# Mutating an antibody Fv against Veg protein

The starting design is an antibody Fv modelled against Veg protein from Bacillota, lying across a target helix and a neighbouring loop and strands. All structures and binding outcomes here are computed, not measured.

Target: MEKNRTLASIKRDLEGHVGEKVTLRANGGRKKILVNNGVLEGVYPSIFVVRLESDTQRTVTYSYSDVLTKTVQLYFAG

Starting design: VH: EVKLLESGPGLVQPSQTLSLTCTVSGFSLTSSFVSWVRQPPGKGLEWIAAIYKSGSTSYNSALKSRLSINRDTSKSQVFLKMNSLQTEDTAIYFCTRMTNSGSLDYWGPGTMVTVSS VL: DIQMTQSPPSLSASLGDKVTITCQASQDILDLVAWYQQKPGKAPRQLIRYASTLDLGTPSRFSGSGSGRDFSFSISNVASEDIASYYCLQHLNGLTFGAGTKLEIK

Modelled complex:
Amino acid sequence: MEKNRTLASIKRDLEGHVGEKVTLRANGGRKKILVNNGVLEGVYPSIFVVRLESDTQRTVTYSYSDVLTKTVQLYFAG
Amino acid sequence: EVKLLESGPGLVQPSQTLSLTCTVSGFSLTSSFVSWVRQPPGKGLEWIAAIYKSGSTSYNSALKSRLSINRDTSKSQVFLKMNSLQTEDTAIYFCTRMTNSGSLDYWGPGTMVTVSS
Amino acid sequence: DIQMTQSPPSLSASLGDKVTITCQASQDILDLVAWYQQKPGKAPRQLIRYASTLDLGTPSRFSGSGSGRDFSFSISNVASEDIASYYCLQHLNGLTFGAGTKLEIK
Repeated sequence: MEKNRTLASIKRDLEGHVGEKVTLRANGGRKKILVNNGVLEGVYPSIFVVRLESDTQRTVTYSYSDVLTKTVQLYFAG
Repeated sequence: EVKLLESGPGLVQPSQTLSLTCTVSGFSLTSSFVSWVRQPPGKGLEWIAAIYKSGSTSYNSALKSRLSINRDTSKSQVFLKMNSLQTEDTAIYFCTRMTNSGSLDYWGPGTMVTVSS
Repeated sequence: DIQMTQSPPSLSASLGDKVTITCQASQDILDLVAWYQQKPGKAPRQLIRYASTLDLGTPSRFSGSGSGRDFSFSISNVASEDIASYYCLQHLNGLTFGAGTKLEIK
């Protein structure tokens, strides 16, 4: 399961969820966990972009490497 | 109709900061991505940085600590800065349009930057 | 970081030959490979996207194939205007060019 994760498989998986609501769980530094809800807006070279539910004028950006290392974890509804 | 044009200083000294401008036409910076690629004389191509249509950025990991990329969407301009120049940074610098998938479908003619004392 | 190993570094061909250039990625990159032609003194031109899809205006004697880690680019009926350097590009994570292949016509 987790041993089969690659940058390619992460990008492929995320592409299937574009437009969906997502919960982001990320390391905020100093051992803090940041939780954000939003919509997966786009999946691009190197990065993906989530538009925040709390402020739709803001987006956050993470790399596929951030997913691979579990610096950020994504949870999709449904 | 898609055009990109680089401009820069030509000659710079080591330790100085490189500032390059890419002026684009035929597309909007809010709908497409722009990337910078360099080529040292007689050598291959090296990707430097990209700015996405959202305003997010990505950088070549080997150069990231020295780079910043910004834009002015109203002037259709993308800016690249590279700090702490060394002679190895001598290259032709190209501005390119990057597609949503990451391929580079339109290229400027490039601008030569020579880093020399 | 994703490495792209391009072979060979140079080729010498006769007019009308078929030549093949390869790129191997250090990990699976799907079909996210593009191929570029750079004639001396000019900016690169994209010939192929998504490993095998010819860009508009690319002559049909150019072709590309592959997925995963192994990719090939071929020119059939090599012509004098094909004198150039050729580069693969991976664009999954970061952008990495192969080291290039210089094609010379005998």

Numbering is sequential along each chain. Binder residues are labelled VH or VL, and unlabelled residues belong to the target. VH packs on Tyr44, Pro45, Ile47 and Thr61. VL covers the helix at Leu7, Ala8 and Lys11 and hydrogen-bonds to Ser46 in the loop. Each design is made from the best so far, called the baseline.

## VH phenylalanine 33 to asparagine, valine 34 to isoleucine and lysine 53 to arginine

VH Phe33 and VH Lys53 pack on Tyr44, while VH Val34 makes no steady target contact. When these mutations are applied, predicted binding strengthens greatly, and the design becomes the baseline.

VH Asn33 keeps the packing and adds a hydrogen bond to Tyr44, VH Arg53 lies against Glu41, and VH Ile34 stays off the interface. Elsewhere, VH Ser101 gains hydrogen bonds to Lys11 and Glu15, although VH Tyr52 loses its bond to the Pro45 backbone. Better polar pairing may explain the gain, but no single mutation can be credited.

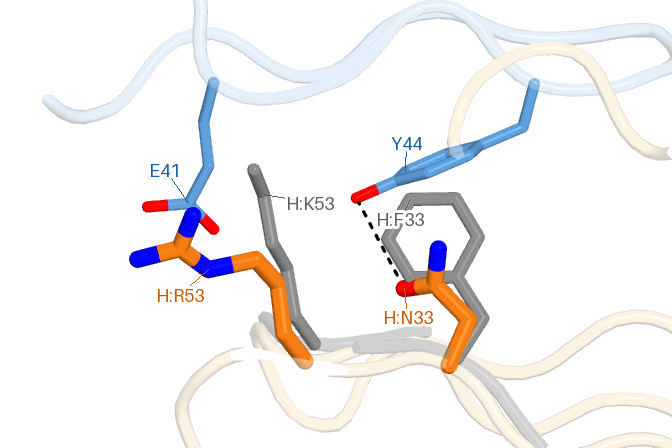
VH phenylalanine 33 to asparagine and lysine 53 to arginine beside Glu41 and Tyr44, with old side chains gray, new ones orange and target residues blue. The close-ups each come from a single predicted structure, whose polar contacts are dashed; the discussion ignores those that don't recur across predictions.

## VH serine 56 to tyrosine and VL isoleucine 29 to tryptophan

VH Ser56 grazes Thr61, and VL Ile29 grazes Ala8. With both mutations applied, binding is presumably much reduced. No reliable pose emerges, perhaps because one or both aromatic rings lack room.

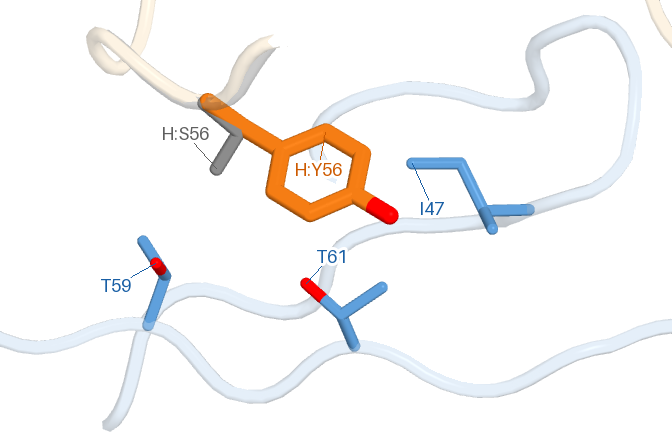
VH serine 56 to tyrosine, overlaid on the baseline pose near Ile47, Thr59 and Thr61.

## VL leucine 32 to valine, glycine 94 to leucine and leucine 95 to aspartate

VL Leu32 packs on Ala8, Lys11 and Arg12, the VL Gly94 backbone bonds to Ser46, and VL Leu95 rests on Pro45. The mutated complex is likely far looser than the baseline. Its arrangement is uncertain, but valine shortens the reach to the helix, and aspartate would put charge against a nonpolar proline.

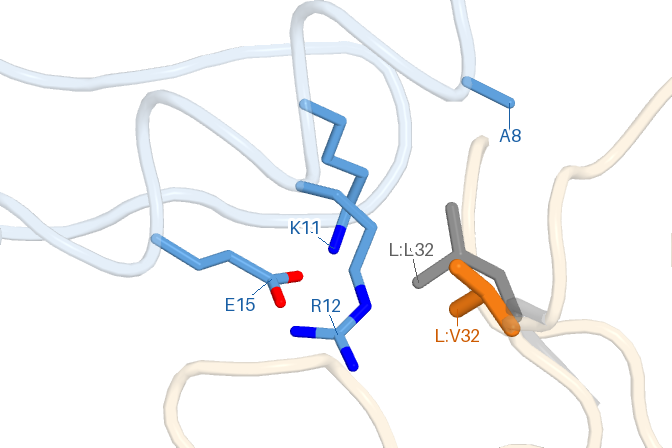
VL leucine 32 to valine, overlaid on the baseline pose near Ala8, Lys11 and Arg12.

## VH arginine 53 to isoleucine and VL glycine 94 to valine

VH Arg53 packs on Glu41, and VL Gly94 bonds to Ser46. With these mutations in place, predicted binding falls sharply. VL Val94 keeps the backbone bond, whereas VH Ile53 only brushes Glu41 and Tyr44. Losing a long, positive partner for the glutamate may contribute.

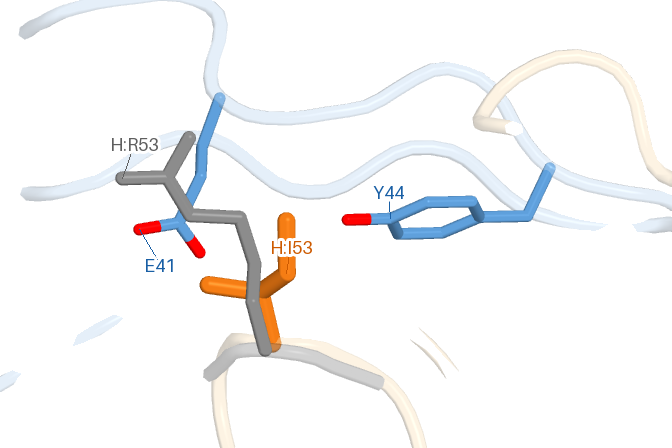
VH arginine 53 to isoleucine beside Glu41 and Tyr44.

## VH tyrosine 52 to alanine, VL leucine 30 to alanine and VL tyrosine 50 to phenylalanine

VH Tyr52 packs on Tyr44 and Ile47, and VL Leu30 on Ala8 and Arg12. VL Tyr50 packs on Arg12 and Glu15, hydrogen-bonding to the latter. Predicted binding after these mutations is greatly reduced.

VH Ala52 loses Ile47, VL Ala30 loses Arg12, and VL Phe50, lacking the hydroxyl, loses Glu15. A new bond from VL Asp28 to Thr6 apparently cannot compensate.

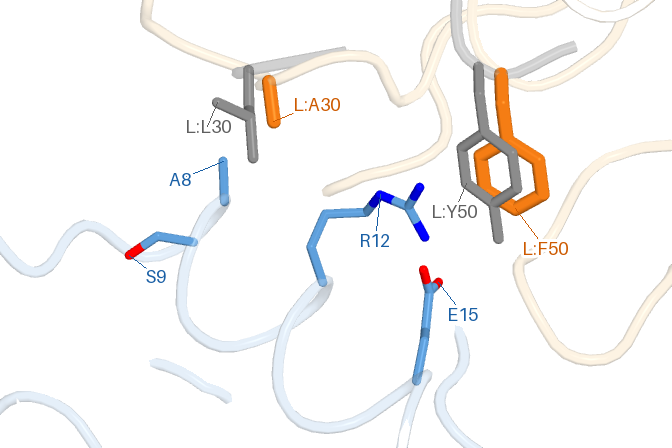
VL tyrosine 50 to phenylalanine and leucine 30 to alanine beside Ala8, Arg12 and Glu15.

## VH asparagine 33 to arginine, VH serine 101 to alanine and VL leucine 95 to arginine

VH Asn33 bonds to Tyr44, VH Ser101 bonds to Lys11 and Glu15, and VL Leu95 packs on Pro45. Swapping in these mutations is expected to leave a far weaker binder. The model finds no dependable placement. Alanine removes a bonding hydroxyl, and the arginines may be too long for their sites.

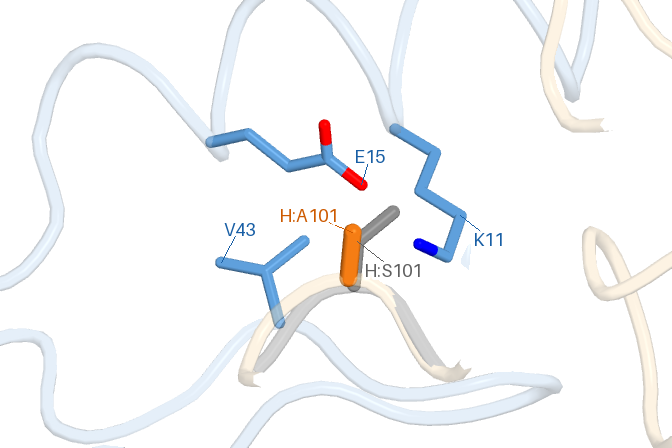
VH serine 101 to alanine, overlaid on the baseline pose near Lys11, Glu15 and Val43.

## VL leucine 32 to tyrosine and tyrosine 50 to arginine

Both original residues pack on Arg12, with VL Leu32 also covering Ala8 and Lys11, and VL Tyr50 bonding to Glu15. When the pair is mutated, modelled binding weakens greatly.

The Fv adopts a different pose. VL Tyr32 packs on Ser9, Arg12 and Asp13, bonding to the last, while VL Arg50 sits near the like-charged Lys3. Arginine may be poorly suited to this basic part of the target.

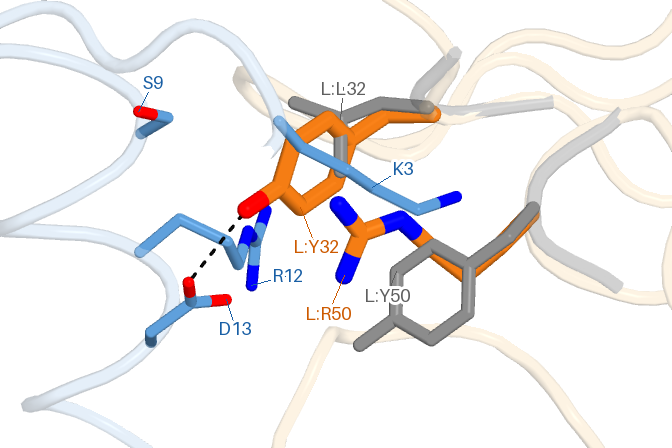
VL leucine 32 to tyrosine and tyrosine 50 to arginine near Lys3, Ser9, Arg12 and Asp13, with the baseline overlaid on the new pose.

## VH methionine 98 to phenylalanine, VH serine 101 to glycine and VL aspartate 28 to tyrosine

VH Met98 packs on Pro45, VH Ser101 bonds to Lys11 and Glu15, and VL Asp28 skims Thr6 and Ala8. With these mutations applied, binding is presumably far weaker. The pose is unresolved, so the lost hydroxyl and the two added rings all remain possible causes.

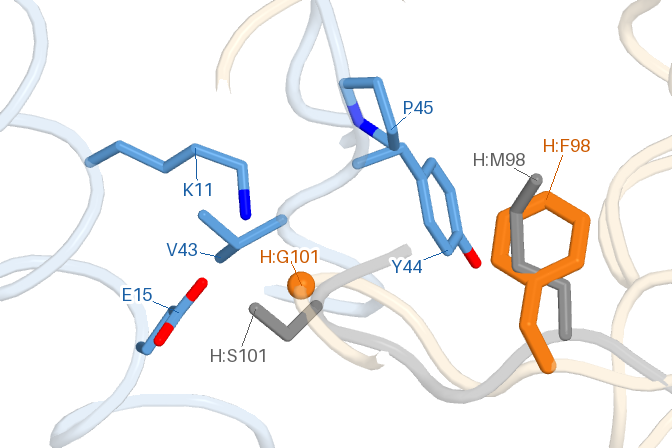
VH serine 101 to glycine and methionine 98 to phenylalanine, overlaid on the baseline pose near Lys11, Glu15 and Pro45.

## VH serine 58 to glycine and glycine 102 to alanine

VH Ser58 lightly touches Ile47, as VH Gly102 does Pro45. The resulting complex is likely about as tight as the baseline, and the mutations are not kept.

VH Gly58 has no steady contact, while VH Ala102 packs on Pro45. VL His91 gains bonds to Lys11 as VH Ser101 loses its bonds to Lys11 and Glu15, so gains and losses may cancel.

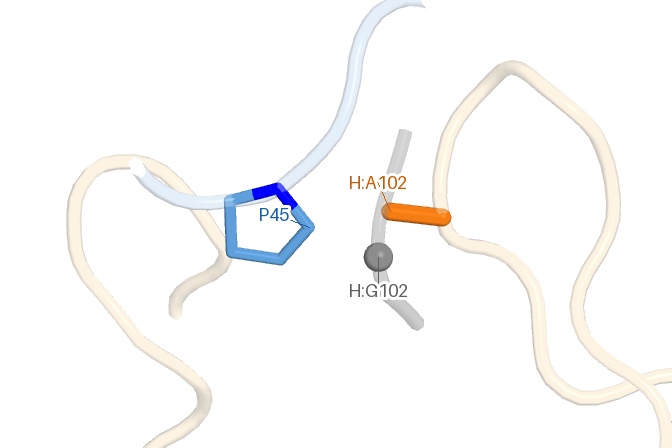
VH glycine 102 to alanine beside Pro45.

## VH glycine 102 to phenylalanine and VL leucine 30 to tyrosine

VH Gly102 grazes Pro45, and VL Leu30 packs on Ala8 and Arg12. With both rings in place, predicted binding falls steeply. No convincing complex forms, and the space that accepts a methyl group at VH 102 may not hold a ring.

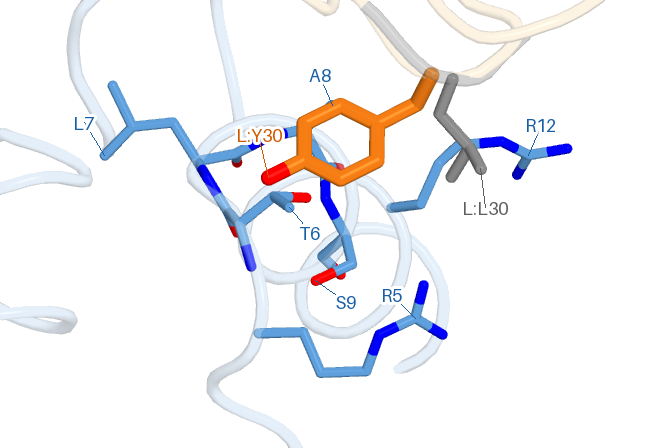
VL leucine 30 to tyrosine, overlaid on the baseline pose near Ala8, Ser9 and Arg12.

## VH arginine 53 to lysine, VL tyrosine 50 to aspartate and VL glycine 94 to phenylalanine

VH Arg53 meets Glu41, VL Tyr50 meets Arg12 and Glu15, and VL Gly94 bonds to Ser46. Predicted binding after these mutations is much reduced, with no settled pose. Aspartate gives up the ring's packing and may repel Glu15, while phenylalanine may crowd the Ser46 loop.

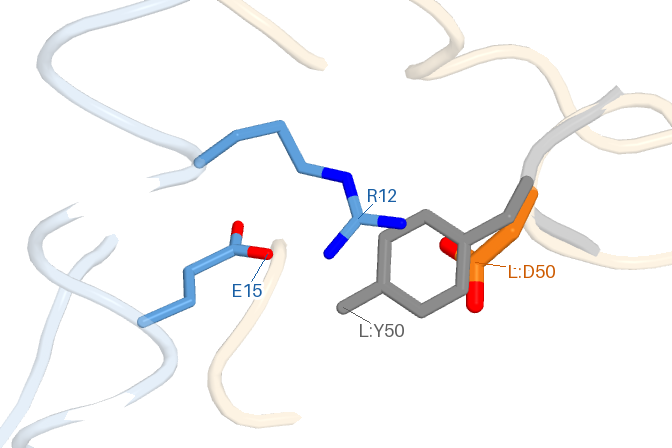
VL tyrosine 50 to aspartate, overlaid on the baseline pose near Arg12 and Glu15.

## VH asparagine 33 to glutamine, VL glycine 94 to leucine and VL leucine 95 to arginine

The original residues contact Tyr44, Ser46 and Pro45, respectively. Swapping in the three mutations is expected to give a much weaker binder. The Fv cannot be placed with confidence, possibly because three longer side chains converge on one short stretch of the target.

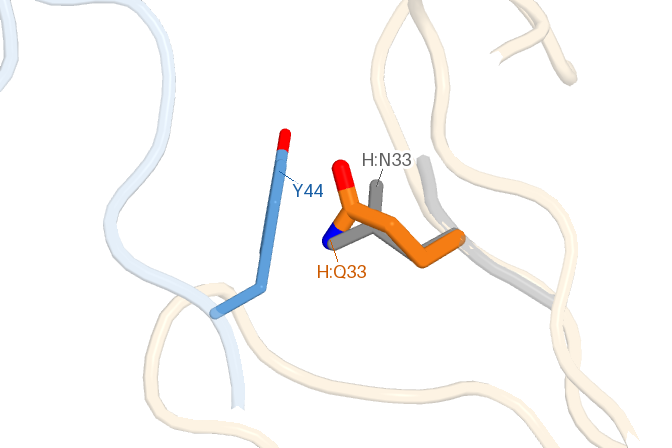
VH asparagine 33 to glutamine, overlaid on the baseline pose near Tyr44.

## VH serine 54 to glycine and VL histidine 91 to tyrosine

VH Ser54 brushes Glu41, Val49, Arg51 and Thr59, and VL His91 brushes Lys11 and Pro45. When these mutations are applied, predicted binding strengthens, and this design becomes the baseline.

Both new residues touch the target only lightly. VH Arg53 gains a hydrogen bond to the Glu41 backbone, while VH Asn33 loses its bond to Tyr44 and VL Tyr50 its packing on Glu15. Glycine may let the loop settle against Glu41, but the contacts do not clearly explain the gain.

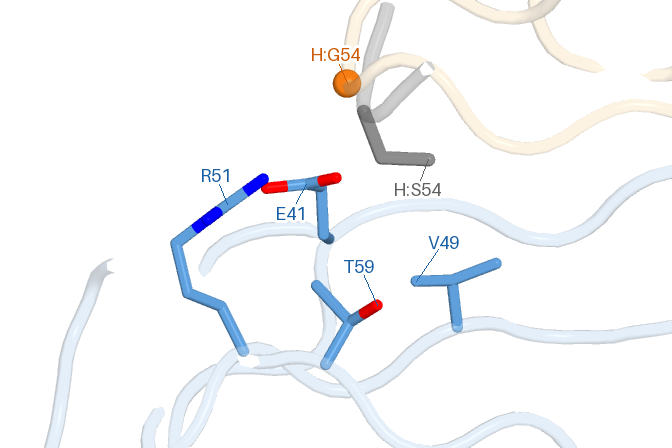
VH serine 54 to glycine near Glu41, Val49, Arg51 and Thr59.

## VH arginine 53 to serine and glycine 102 to phenylalanine

VH Arg53 now packs on Glu41 and bonds to its backbone, while VH Gly102 skims Pro45. With both mutations applied, binding is presumably greatly reduced. The pose is uncertain, but serine is probably too short to reach Glu41, and the ring may crowd Pro45.

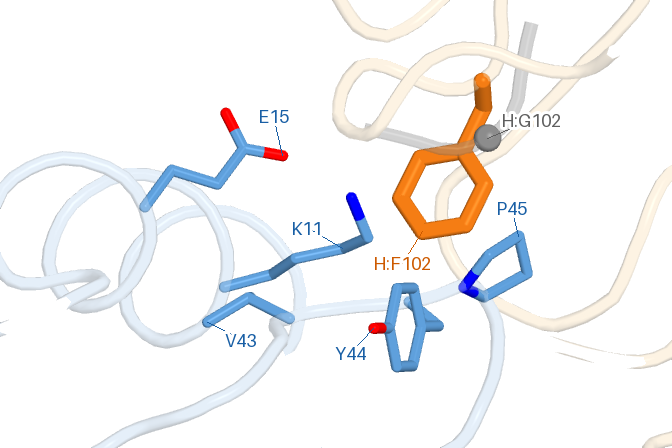
VH glycine 102 to phenylalanine, overlaid on the baseline pose near Lys11, Tyr44 and Pro45.

## VH glycine 102 to asparagine and VL tyrosine 91 to arginine

Both original residues graze Pro45, and VL Tyr91 also grazes Lys11. The mutated complex is likely far looser than the baseline and has no well-defined pose. Asparagine may already be too large here, and arginine may repel Lys11.

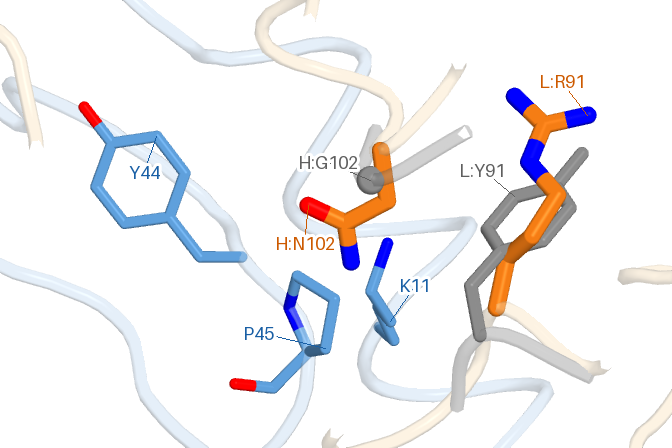
VH glycine 102 to asparagine and VL tyrosine 91 to arginine, overlaid on the baseline pose near Lys11, Tyr44 and Pro45.

## VH asparagine 33 to threonine and arginine 53 to alanine

VH Asn33 packs on Tyr44, and VH Arg53 holds Glu41. With these mutations in place, computed binding falls sharply. Both replacements merely brush Tyr44, and VH Ala53 no longer reaches Glu41. These losses seem to outweigh the packing regained by VH Met98 on Pro45 and VL Tyr50 on Glu15.

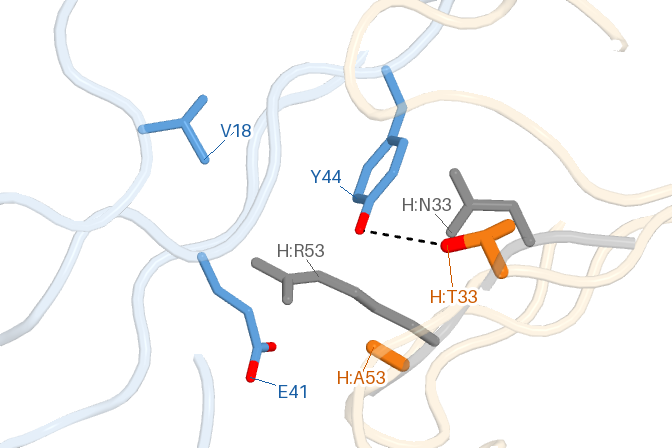
VH arginine 53 to alanine and asparagine 33 to threonine near Val18, Glu41 and Tyr44.

## VH glycine 102 to tyrosine and VL leucine 92 to phenylalanine

VH Gly102 grazes Pro45. VL Leu92 packs on Leu7, Ala8 and Lys11 and shares a backbone hydrogen bond with Ser46. Predicted binding after these mutations is far lower. No reliable pose remains, and either ring could be overfilling its site.

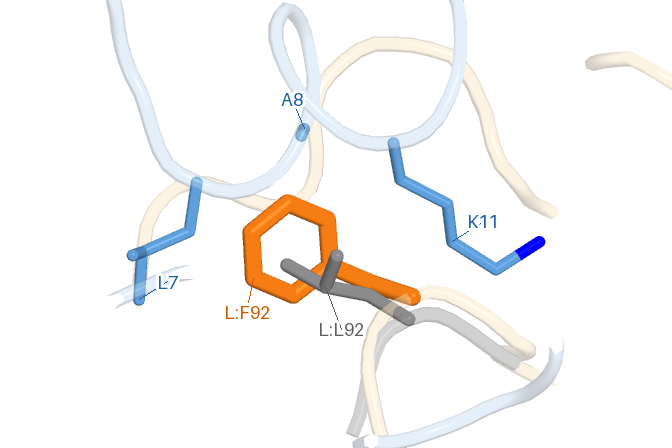
VL leucine 92 to phenylalanine, overlaid on the baseline pose near Leu7, Ala8 and Lys11.

## VH asparagine 100 to lysine and VL leucine 92 to histidine

VH Asn100 skims Val43 and Tyr44, while VL Leu92 bridges the helix and Ser46. Swapping in these mutations is expected to leave a far weaker binder. The model settles on no pose. A polar ring may match the Leu7 and Ala8 patch poorly, though the lysine could also be responsible.

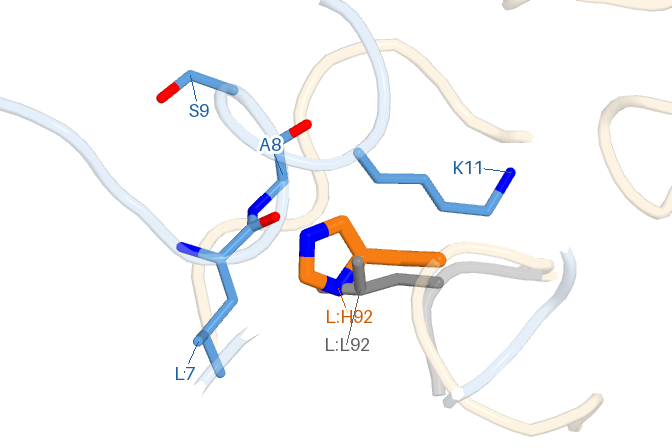
VL leucine 92 to histidine, overlaid on the baseline pose near Leu7, Ala8 and Lys11.

## What the target wants from a binder

The best design carries VH phenylalanine 33 to asparagine, valine 34 to isoleucine, lysine 53 to arginine and serine 54 to glycine, together with VL histidine 91 to tyrosine. Its interface is confidently modelled, and it is predicted to bind far better than the starting design.

Final design: VH: EVKLLESGPGLVQPSQTLSLTCTVSGFSLTSSNISWVRQPPGKGLEWIAAIYRGGSTSYNSALKSRLSINRDTSKSQVFLKMNSLQTEDTAIYFCTRMTNSGSLDYWGPGTMVTVSS VL: DIQMTQSPPSLSASLGDKVTITCQASQDILDLVAWYQQKPGKAPRQLIRYASTLDLGTPSRFSGSGSGRDFSFSISNVASEDIASYYCLQYLNGLTFGAGTKLEIK

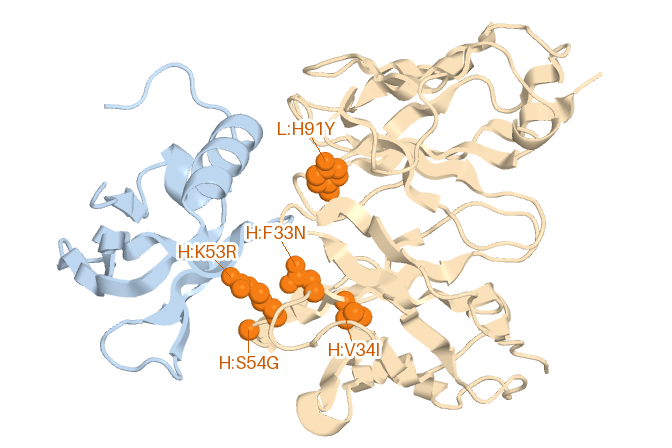
The final complex, with the target pale blue, the binder pale orange and side chains that differ from the start as orange spheres.

On the helix, the predictions favor medium-sized aliphatic side chains: VL Leu30, VL Leu32 and VL Leu92 together cover Leu7, Ala8, Lys11 and Arg12. Polar partners complete this surface. VL Asp31 forms a salt bridge with Arg12, the VL Tyr50 hydroxyl bonds to Glu15, and the VH Ser101 backbone bonds to Lys11.

Along the loop and strands, they favor VL Leu95 on Pro45, hydrogen bonds from VL Asn93 and the backbones of VL Leu92 and VL Gly94 to Ser46, and a compact VH Asn33 on Tyr44. The VH Tyr52 ring spans Tyr44 and Ile47, and the long, positive VH Arg53 reaches Glu41.

The predictions argue against anything larger than alanine at VH 102, added bulk at VL 94, charge at VL 50 or VL 95, rings in place of the helix-facing leucines, and shorter residues at VH 53. Because every design combines mutations, each of these preferences is an inference.